# A nanobody against a helical face of a DUF86 protein

An arginine stood out from the helices of the target, a DUF86 domain-containing protein from Chloroflexota, offering a positive charge and hydrogen-bond donors beside a patch of prolines, methionines and leucine. Every structure and binding effect described here was computed, not measured.

Target sequence: MPGRDWRFRLDHIVEAIDYILGYTQGLTFEQFCQNSMAVHATIHNFEIVGEAARNVPQALKDQHPEVPWQDMIDMRNVVAHHYFGIELTIIWRTIQNNLPPLAIQIRDILDSHDDV

Starting nanobody, numbered sequentially rather than by an antibody scheme: QVQLQESGGGLVQAGGSLRLSCAASGTISNYFLTGWYRQAPGKERELVAGITSGGTTAYADSVKSRFTISRDNAKNTVYLQMNSLKPEDTAVYYCAALSFLDIDDDYWGQGTQVTVSS

Predicted starting complex, target first:
């Protein structure tokens, strides 16, 4: 099967999510906002998620319409304009509420296509 | 716009069980995540159990194998079966229906108290 590129993209998404969760573990929102290294590292990994999602083949996206592919891509726009606290609120809420379930969802896709 | 109403909370002895219900005023199956969060005094709100629109379930490590989330799409209702309860499960439990990106399309219930006595 040529083109294992989509698995690489999903692996990048999961890895980037895991990094974000690690950088923010144990922080309050105030601590996150005051920690410029955590903020920058988080933003970088959201950009990785968005770029990887953009490059996932449409055929795979069509098989998994339950995954918020376009929202993942659009998150890059949120993080690119993070010079006001409003964007940090959206970033933080997404980390706390939505990234853990998303990581599981993407891992399940990887596992369901384990056809060797 | 969706309104969420929790029920089933209360006082229970350690080792006991509770079943939480969350009735929604409209369709919730198309939200990125529906499920249960909890907040104990002095702690941040944390995910307990959730179901994605595609049926993927997620659980906090501290509740795996003890709690089971389920969803009845025809009734717009989400359930949390809580078994083998421990005092550290004491918290206010909130039902939620969350979009992925749009914070203005997130909906939360009022919360129901669960108290587990030793």
């Amino acid at each position: 099967m040529p083109g294992r590129d989509w698995r690489f993209r999903l692996d990048h998404i999961v890895e980037a999510i895991d990094y974000i969760l690690g950088y923010t573990q144990g922080l309050t929102f105030e601590q996150f906002c005051q920690n410029s290294m955590a903020v920058h590292a988080t933003i970088h990994n959201f950009e990785i998620v968005g770029e990887a999602a953009r490059n996932v083949p449409q055929a795979l996206k069509d098989q998994h319409p339950e995954v918020p592919w376009q929202d993942m891509i659009d998150m890059r726009n949120v993080v690119a304009h993070h010079y006001f606290g409003i964007e940090l609120t959206i970033i933080w809420r997404t980390i706390q509420n939505n990234l853990p379930p998303l990581a599981i969802q993407i891992r399940d896709i990887l596992d369901s296509h384990d056809d060797v | 716009q969706v309104q969420l109403q929790e029920s089933g909370g209360g006082l229970v002895q350690a080792g006991g069980s509770l079943r939480l219900s969350c009735a929604a005023s409209g369709t919730i199956s198309n939200y990125f995540l529906t499920g249960w969060y909890r907040q104990a005094p002095g702690k941040e709100r944390e995910l307990v159990a959730g179901i994605t629109s595609g049926g993927t379930t997620a659980y906090a490590d501290s509740v795996k194998s003890r709690f089971t989330i389920s969803r009845d799409n025809a009734k717009n209702t989400v359930y949390l079966q809580m078994n083998s309860l421990k005092p550290e499960d004491t918290a206010v439990y909130y039902c939620a229906a969350l979009s992925f990106l749009d914070i203005d399309d997130d909906y939360w219930g009022q919360g129901t108290q669960v108290t587990v006595s030793s």

That arginine, target R93, formed a salt bridge with binder D106 and hydrogen-bonded to the CDR3 backbone. Nearby, binder F32 and F100 lay against target P68, N98 and L102. This design was the first baseline.

## Round 1: G54H

G54H in CDR2 sharply reduced predicted binding. The glycine had only grazed target E66, and the variant could not be placed reliably. The loop may need glycine's small size or backbone freedom here.

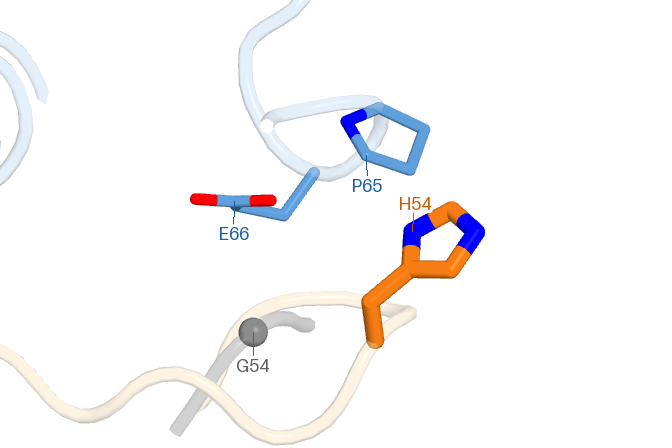
G54H near target P65 and E66, with the old residue gray, the new one orange and the target's residues blue. Dashes in these pictures mark polar contacts in a single prediction; the text goes by what most predictions agree on, which may be fewer bonds.

## Round 2: T56H/L101Q

T56H/L101Q ranked far worse, with no dependable pose. In CDR2, T56 had rested on target I104, while L101 in CDR3 had covered target D71, D74 and M75. Either polar replacement could have spoiled that packing.

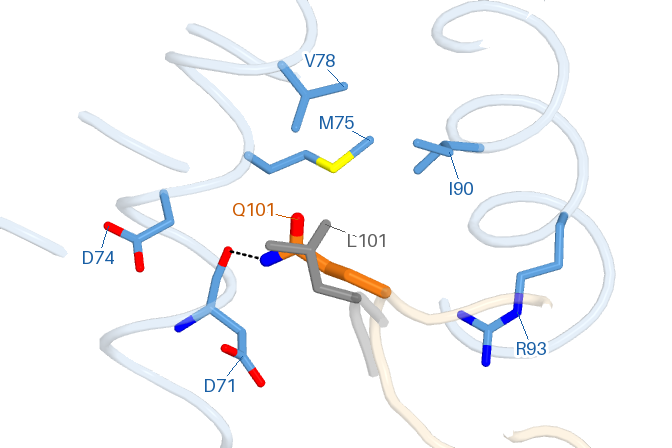
L101Q beside target D71, D74 and M75.

## Round 3: F100L/D106L

F100L/D106L in CDR3 was strongly disfavored by the calculation and left the pose uncertain. It removed both the ring lying among target P68, M72 and L102 and the charge paired with target R93. Either loss might have sufficed.

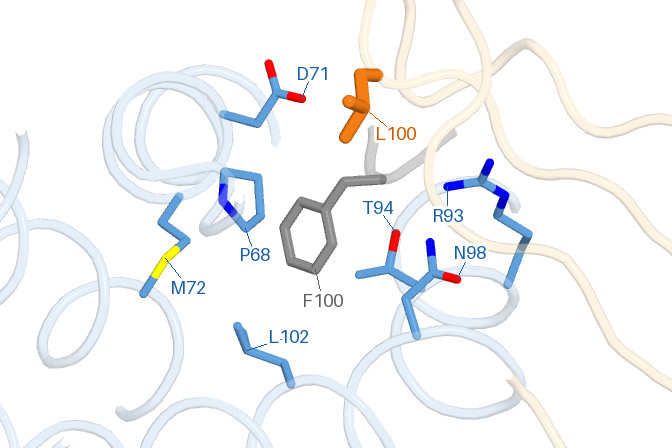
F100L laid onto the baseline pose, among target P68, M72, N98 and L102.

## Round 4: T56L

T56L underperformed badly in silico. Leucine might seem a natural partner for target I104, which the threonine had touched, yet no convincing complex emerged. The contacts did not explain this.

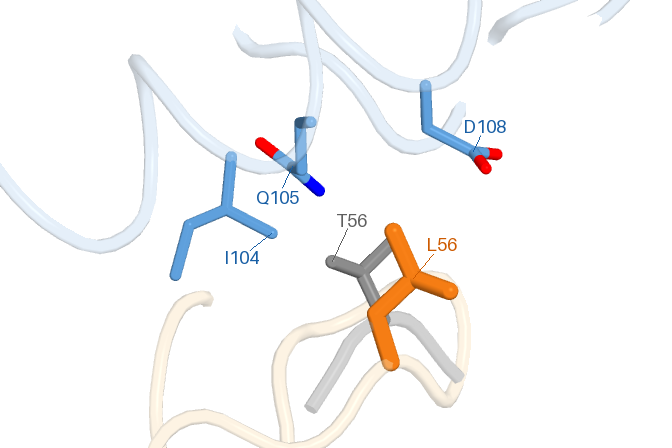
T56L near target I104, Q105 and D108.

## Round 5: G54K/D106H

G54K/D106H was expected to reduce affinity greatly. Despite the prospect of a lysine near target E66, no reliable pose formed. Replacing binder G54 had been costly before, and giving up the salt bridge to target R93 may have added to the damage.

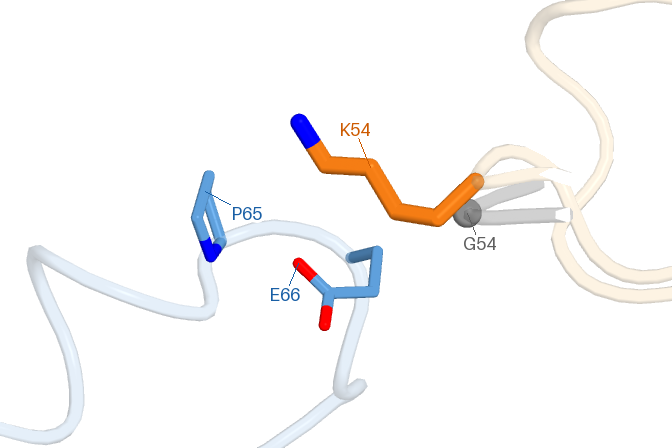
G54K superimposed on the baseline pose, near target P65 and E66.

## Round 6: L101M/D106G

With L101M/D106G, predicted binding fell steeply and the pose was unresolved. Methionine kept a hydrophobic partner available for target M75, whereas glycine removed the acid facing target R93 and may have loosened CDR3. Their effects could not be separated.

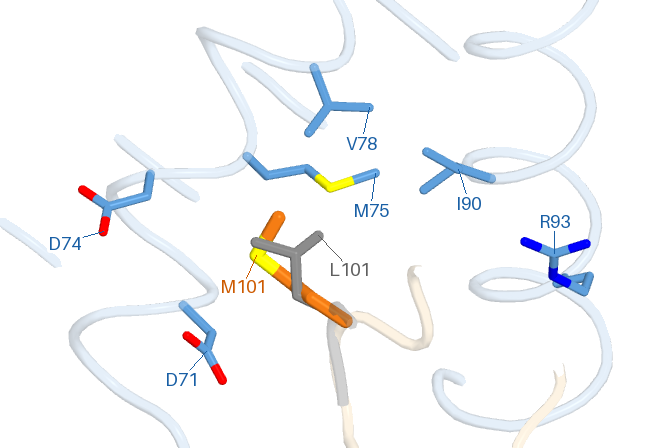
L101M beside target D71, D74 and M75.

## Round 7: L101R

L101R alone ranked far worse and gave no trustworthy complex. Target D71 and D74 might seem to invite a positive charge, but the leucine had also contacted target M75, with R93 close by. The spot probably suits nonpolar packing better.

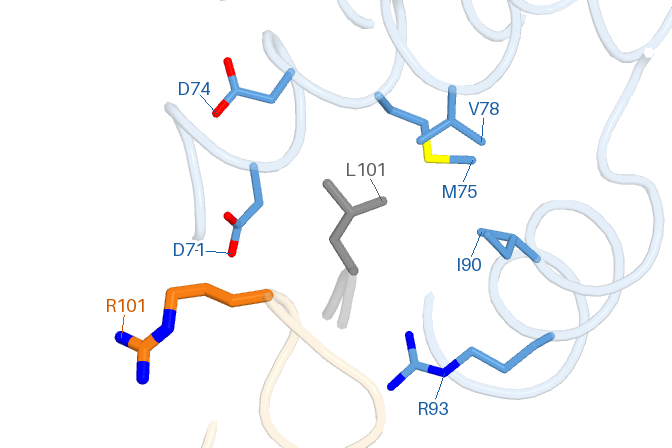
L101R with target D71, D74, M75 and R93.

## Round 8: F32L/L101R

F32L/L101R was heavily disfavored by the calculation, with no settled pose. CDR1 lost the ring that had lain on target P68, N98, P101 and L102. Since L101R alone had done comparable harm, this said little about F32L.

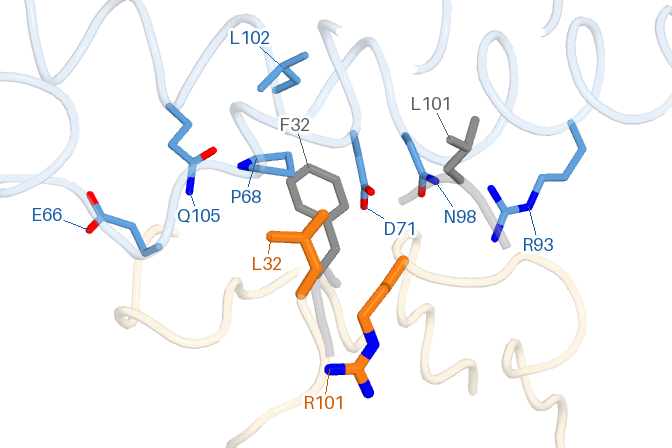
F32L/L101R laid onto the baseline pose, near target P68, D71, N98 and L102.

## Round 9: L33H/S99D

L33H/S99D greatly reduced predicted binding and left the nanobody's placement in doubt. In CDR1, L33 had leaned on target P101, and in CDR3, S99 had hydrogen-bonded to target R93 and N98. Polarity against the proline or the new charge could have been responsible.

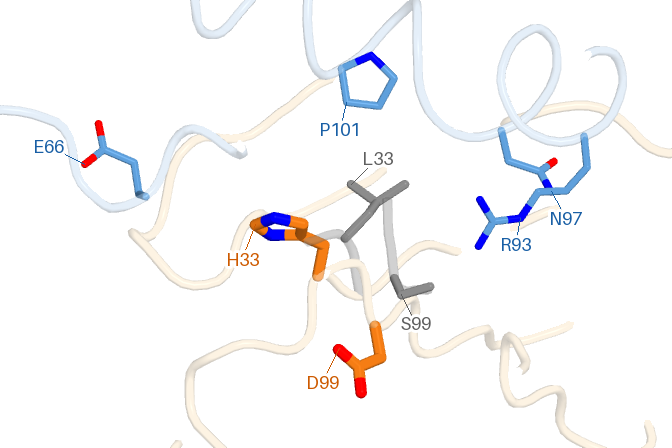
L33H/S99D superimposed on the baseline pose, near target R93, N97 and P101.

## Round 10: S53R/I103P

S53R/I103P improved predicted binding and became the baseline. In CDR2, S53 had scarcely reached target E66, whereas arginine lay along it and hydrogen-bonded to its backbone. In CDR3, proline touched target I90 where isoleucine had touched R93. The gain came despite binder E44 approaching the like-charged target E30, and this round alone could not assign it to either mutation.

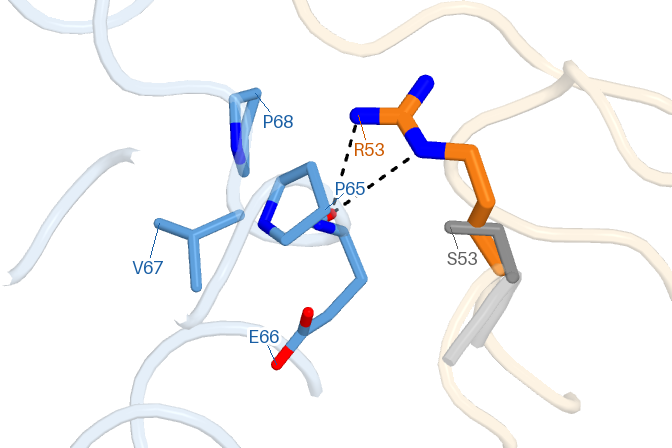
S53R beside target P65, E66, V67 and P68.

## Round 11: T52F

T52F in CDR2 outperformed the baseline in silico and was kept. Threonine had only brushed target P101 and Q105, while phenylalanine packed against both, probably filling underused space.

Elsewhere, binder A58 left target P101 and took over from binder T56 on target I104. Binder P103 reached target R93, framework W108 met target N97, and the two glutamates moved apart.

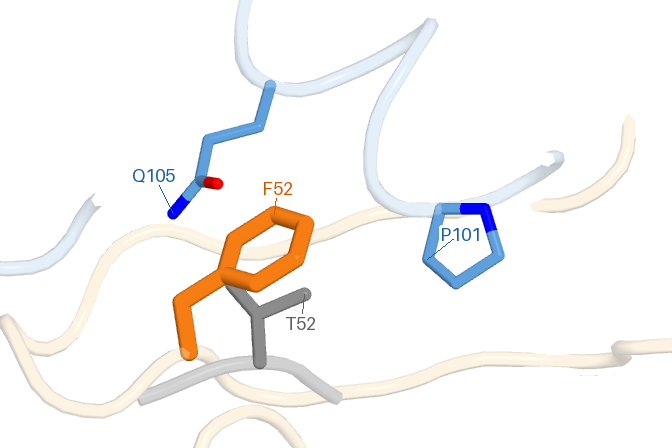
T52F against target P101 and Q105.

## Round 12: F100L/L101Y

F100L/L101Y ranked far worse, without a credible pose. It shrank the side chain on target P68, M72 and L102 and enlarged the one on target D71, D74 and M75. Both variants carrying F100L had now fared badly, suggesting a need for the ring, though neither isolated it.

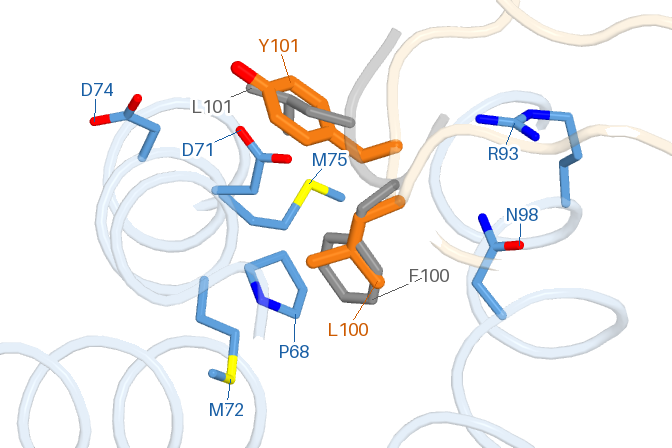
F100L/L101Y among target P68, D71, M72, D74 and M75.

## Round 13: F52H/F100Y

F52H/F100Y left predicted binding essentially unchanged and was not adopted. Histidine preserved the packing on target P101 and Q105 and hydrogen-bonded to the proline's backbone. Tyrosine kept the contacts of binder F100 and added target T94, while the backbone of binder L101 bonded to target R93. Retaining rings seemed to matter more than adding hydrogen bonds.

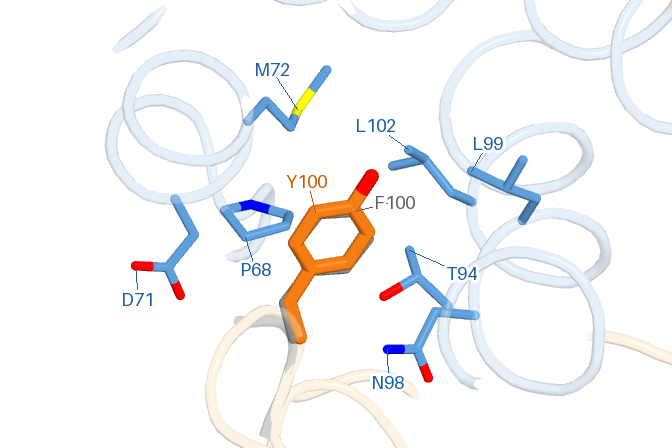
F100Y among target P68, M72, T94, N98 and L102.

## Round 14: S99D

S99D ranked about the same, so serine stayed. The backbone bonds to target R93 and N98 survived, although the new acid sat near target D71. This cast suspicion on L33H in round 9, but the baseline had changed since then.

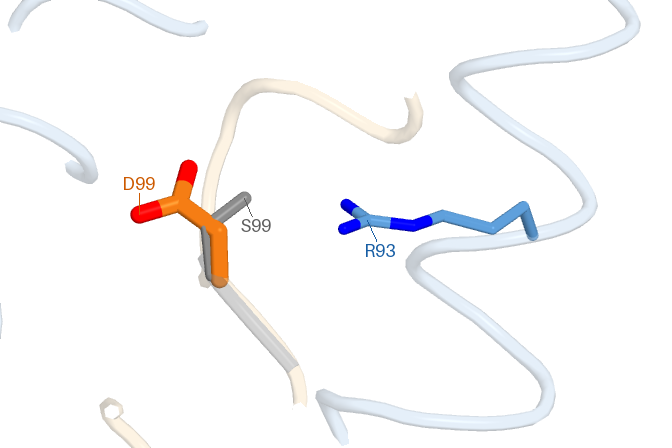
S99D beside target R93.

## Round 15: R53Y/Y59P

R53Y/Y59P in CDR2 was neither favored nor disfavored by the calculation and was set aside. Tyrosine still lay against target E66, without arginine's hydrogen bond, and binder position 59 remained at the fringe of target I104. Reach may count for more than charge at binder position 53.

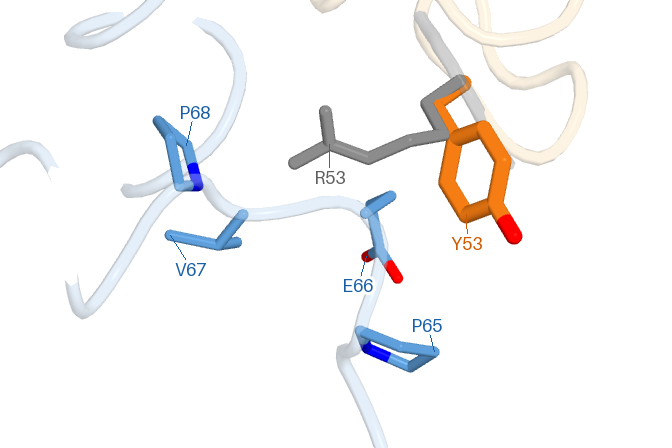
R53Y beside target P65, E66, V67 and P68.

## Round 16: F52L/P103A

F52L/P103A was expected to reduce affinity and was dropped. Leucine still touched target P101 and Q105, while alanine kept target R93 but lost I90. Binder F100 also lost its backbone bonds to target R93 and N98. These losses may have outweighed new contacts from binder T56 to target D108 and from binder F100 to target M75.

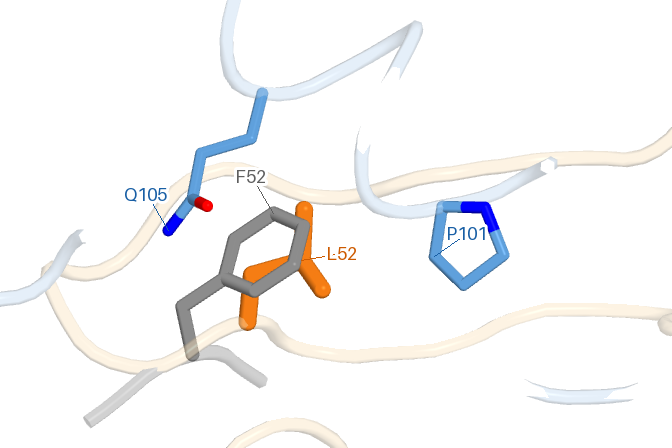
F52L against target P101 and Q105.

## Round 17: Y31F/F32W

Y31F/F32W in CDR1 ranked better and became the baseline. Tryptophan retained phenylalanine's packing on target P68, N98, P101 and L102 and added a hydrogen bond to target Q105, presumably through its indole NH. Binder position 31 had no lasting target contact before or after. Binder S99 gave up its backbone bond to target N98.

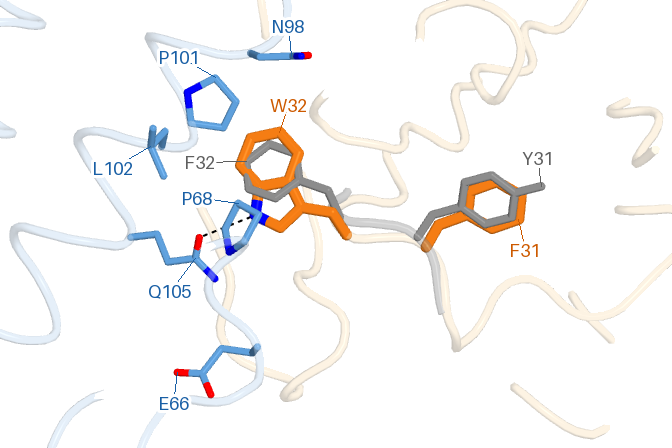
Y31F/F32W with target P68, N98, P101, L102 and Q105.

## Round 18: F31Y/P103I

The double reversion F31Y/P103I matched the baseline in silico and was not kept. Binder position 31 still made no steady contact, and isoleucine held target R93 while losing I90. This pointed to F32W as the useful mutation in round 17.

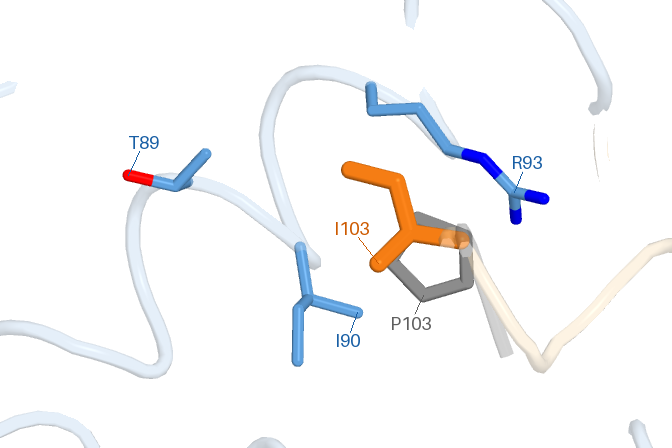
P103I near target T89, I90 and R93.

## Round 19: P103I

With P103I alone, predicted binding was about unchanged, and proline stayed. The contact with target R93 persisted and that with I90 appeared dispensable. By inference, S53R had supplied the gain in round 10, although this reversion was made in a later design.

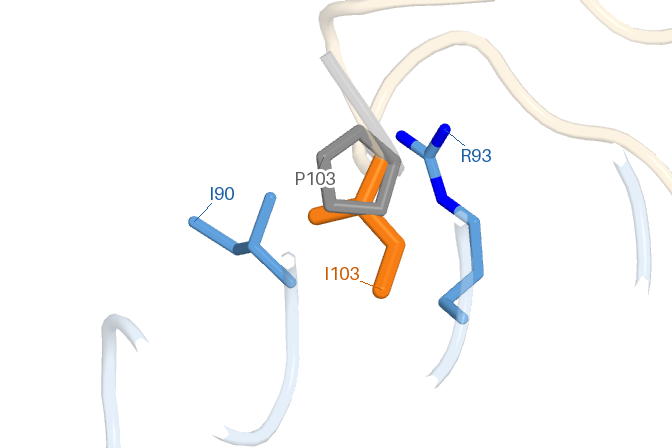
P103I beside target I90 and R93.

## What the predictions favor

The best design came from round 17 and carried Y31F/F32W/T52F/S53R/I103P. It ranked far better than the start, and its interface was predicted with confidence.

Final sequence: QVQLQESGGGLVQAGGSLRLSCAASGTISNFWLTGWYRQAPGKERELVAGIFRGGTTAYADSVKSRFTISRDNAKNTVYLQMNSLKPEDTAVYYCAALSFLDPDDDYWGQGTQVTVSS

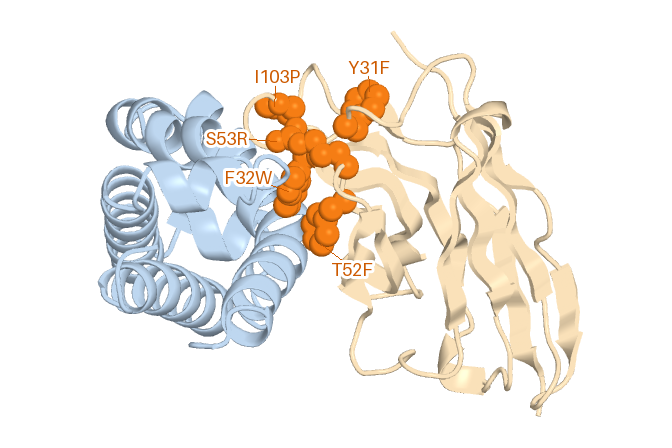
The final complex, with the target pale blue, the binder pale orange and side chains that differ from the start as orange spheres.

The predictions favored aromatic side chains over the target's P68, P101 and L102. At binder position 32, that meant tryptophan, which also bonded to target Q105. Phenylalanine served at binder positions 52 and 100, where histidine and tyrosine, respectively, were tolerated together. Binder position 53 appeared to want a side chain long enough to lie against target E66, charged or not.

Around target R93, the favored designs kept the CDR3 backbone hydrogen bonds and the salt bridge from binder D106, although that acid was never mutated alone. They also kept binder L101 on target M75 and binder L33 on target P101. Binder positions 31, 99 and 103 allowed some variation.

The clearest mutations to avoid were G54H, T56L and L101R, each of which sharply reduced the starting design's predicted binding. F100L, L33H and replacements of binder D106 were suspect only from combinations. Overall, the calculation favored preserving the CDR3 core while extending the packing from CDR1 and CDR2.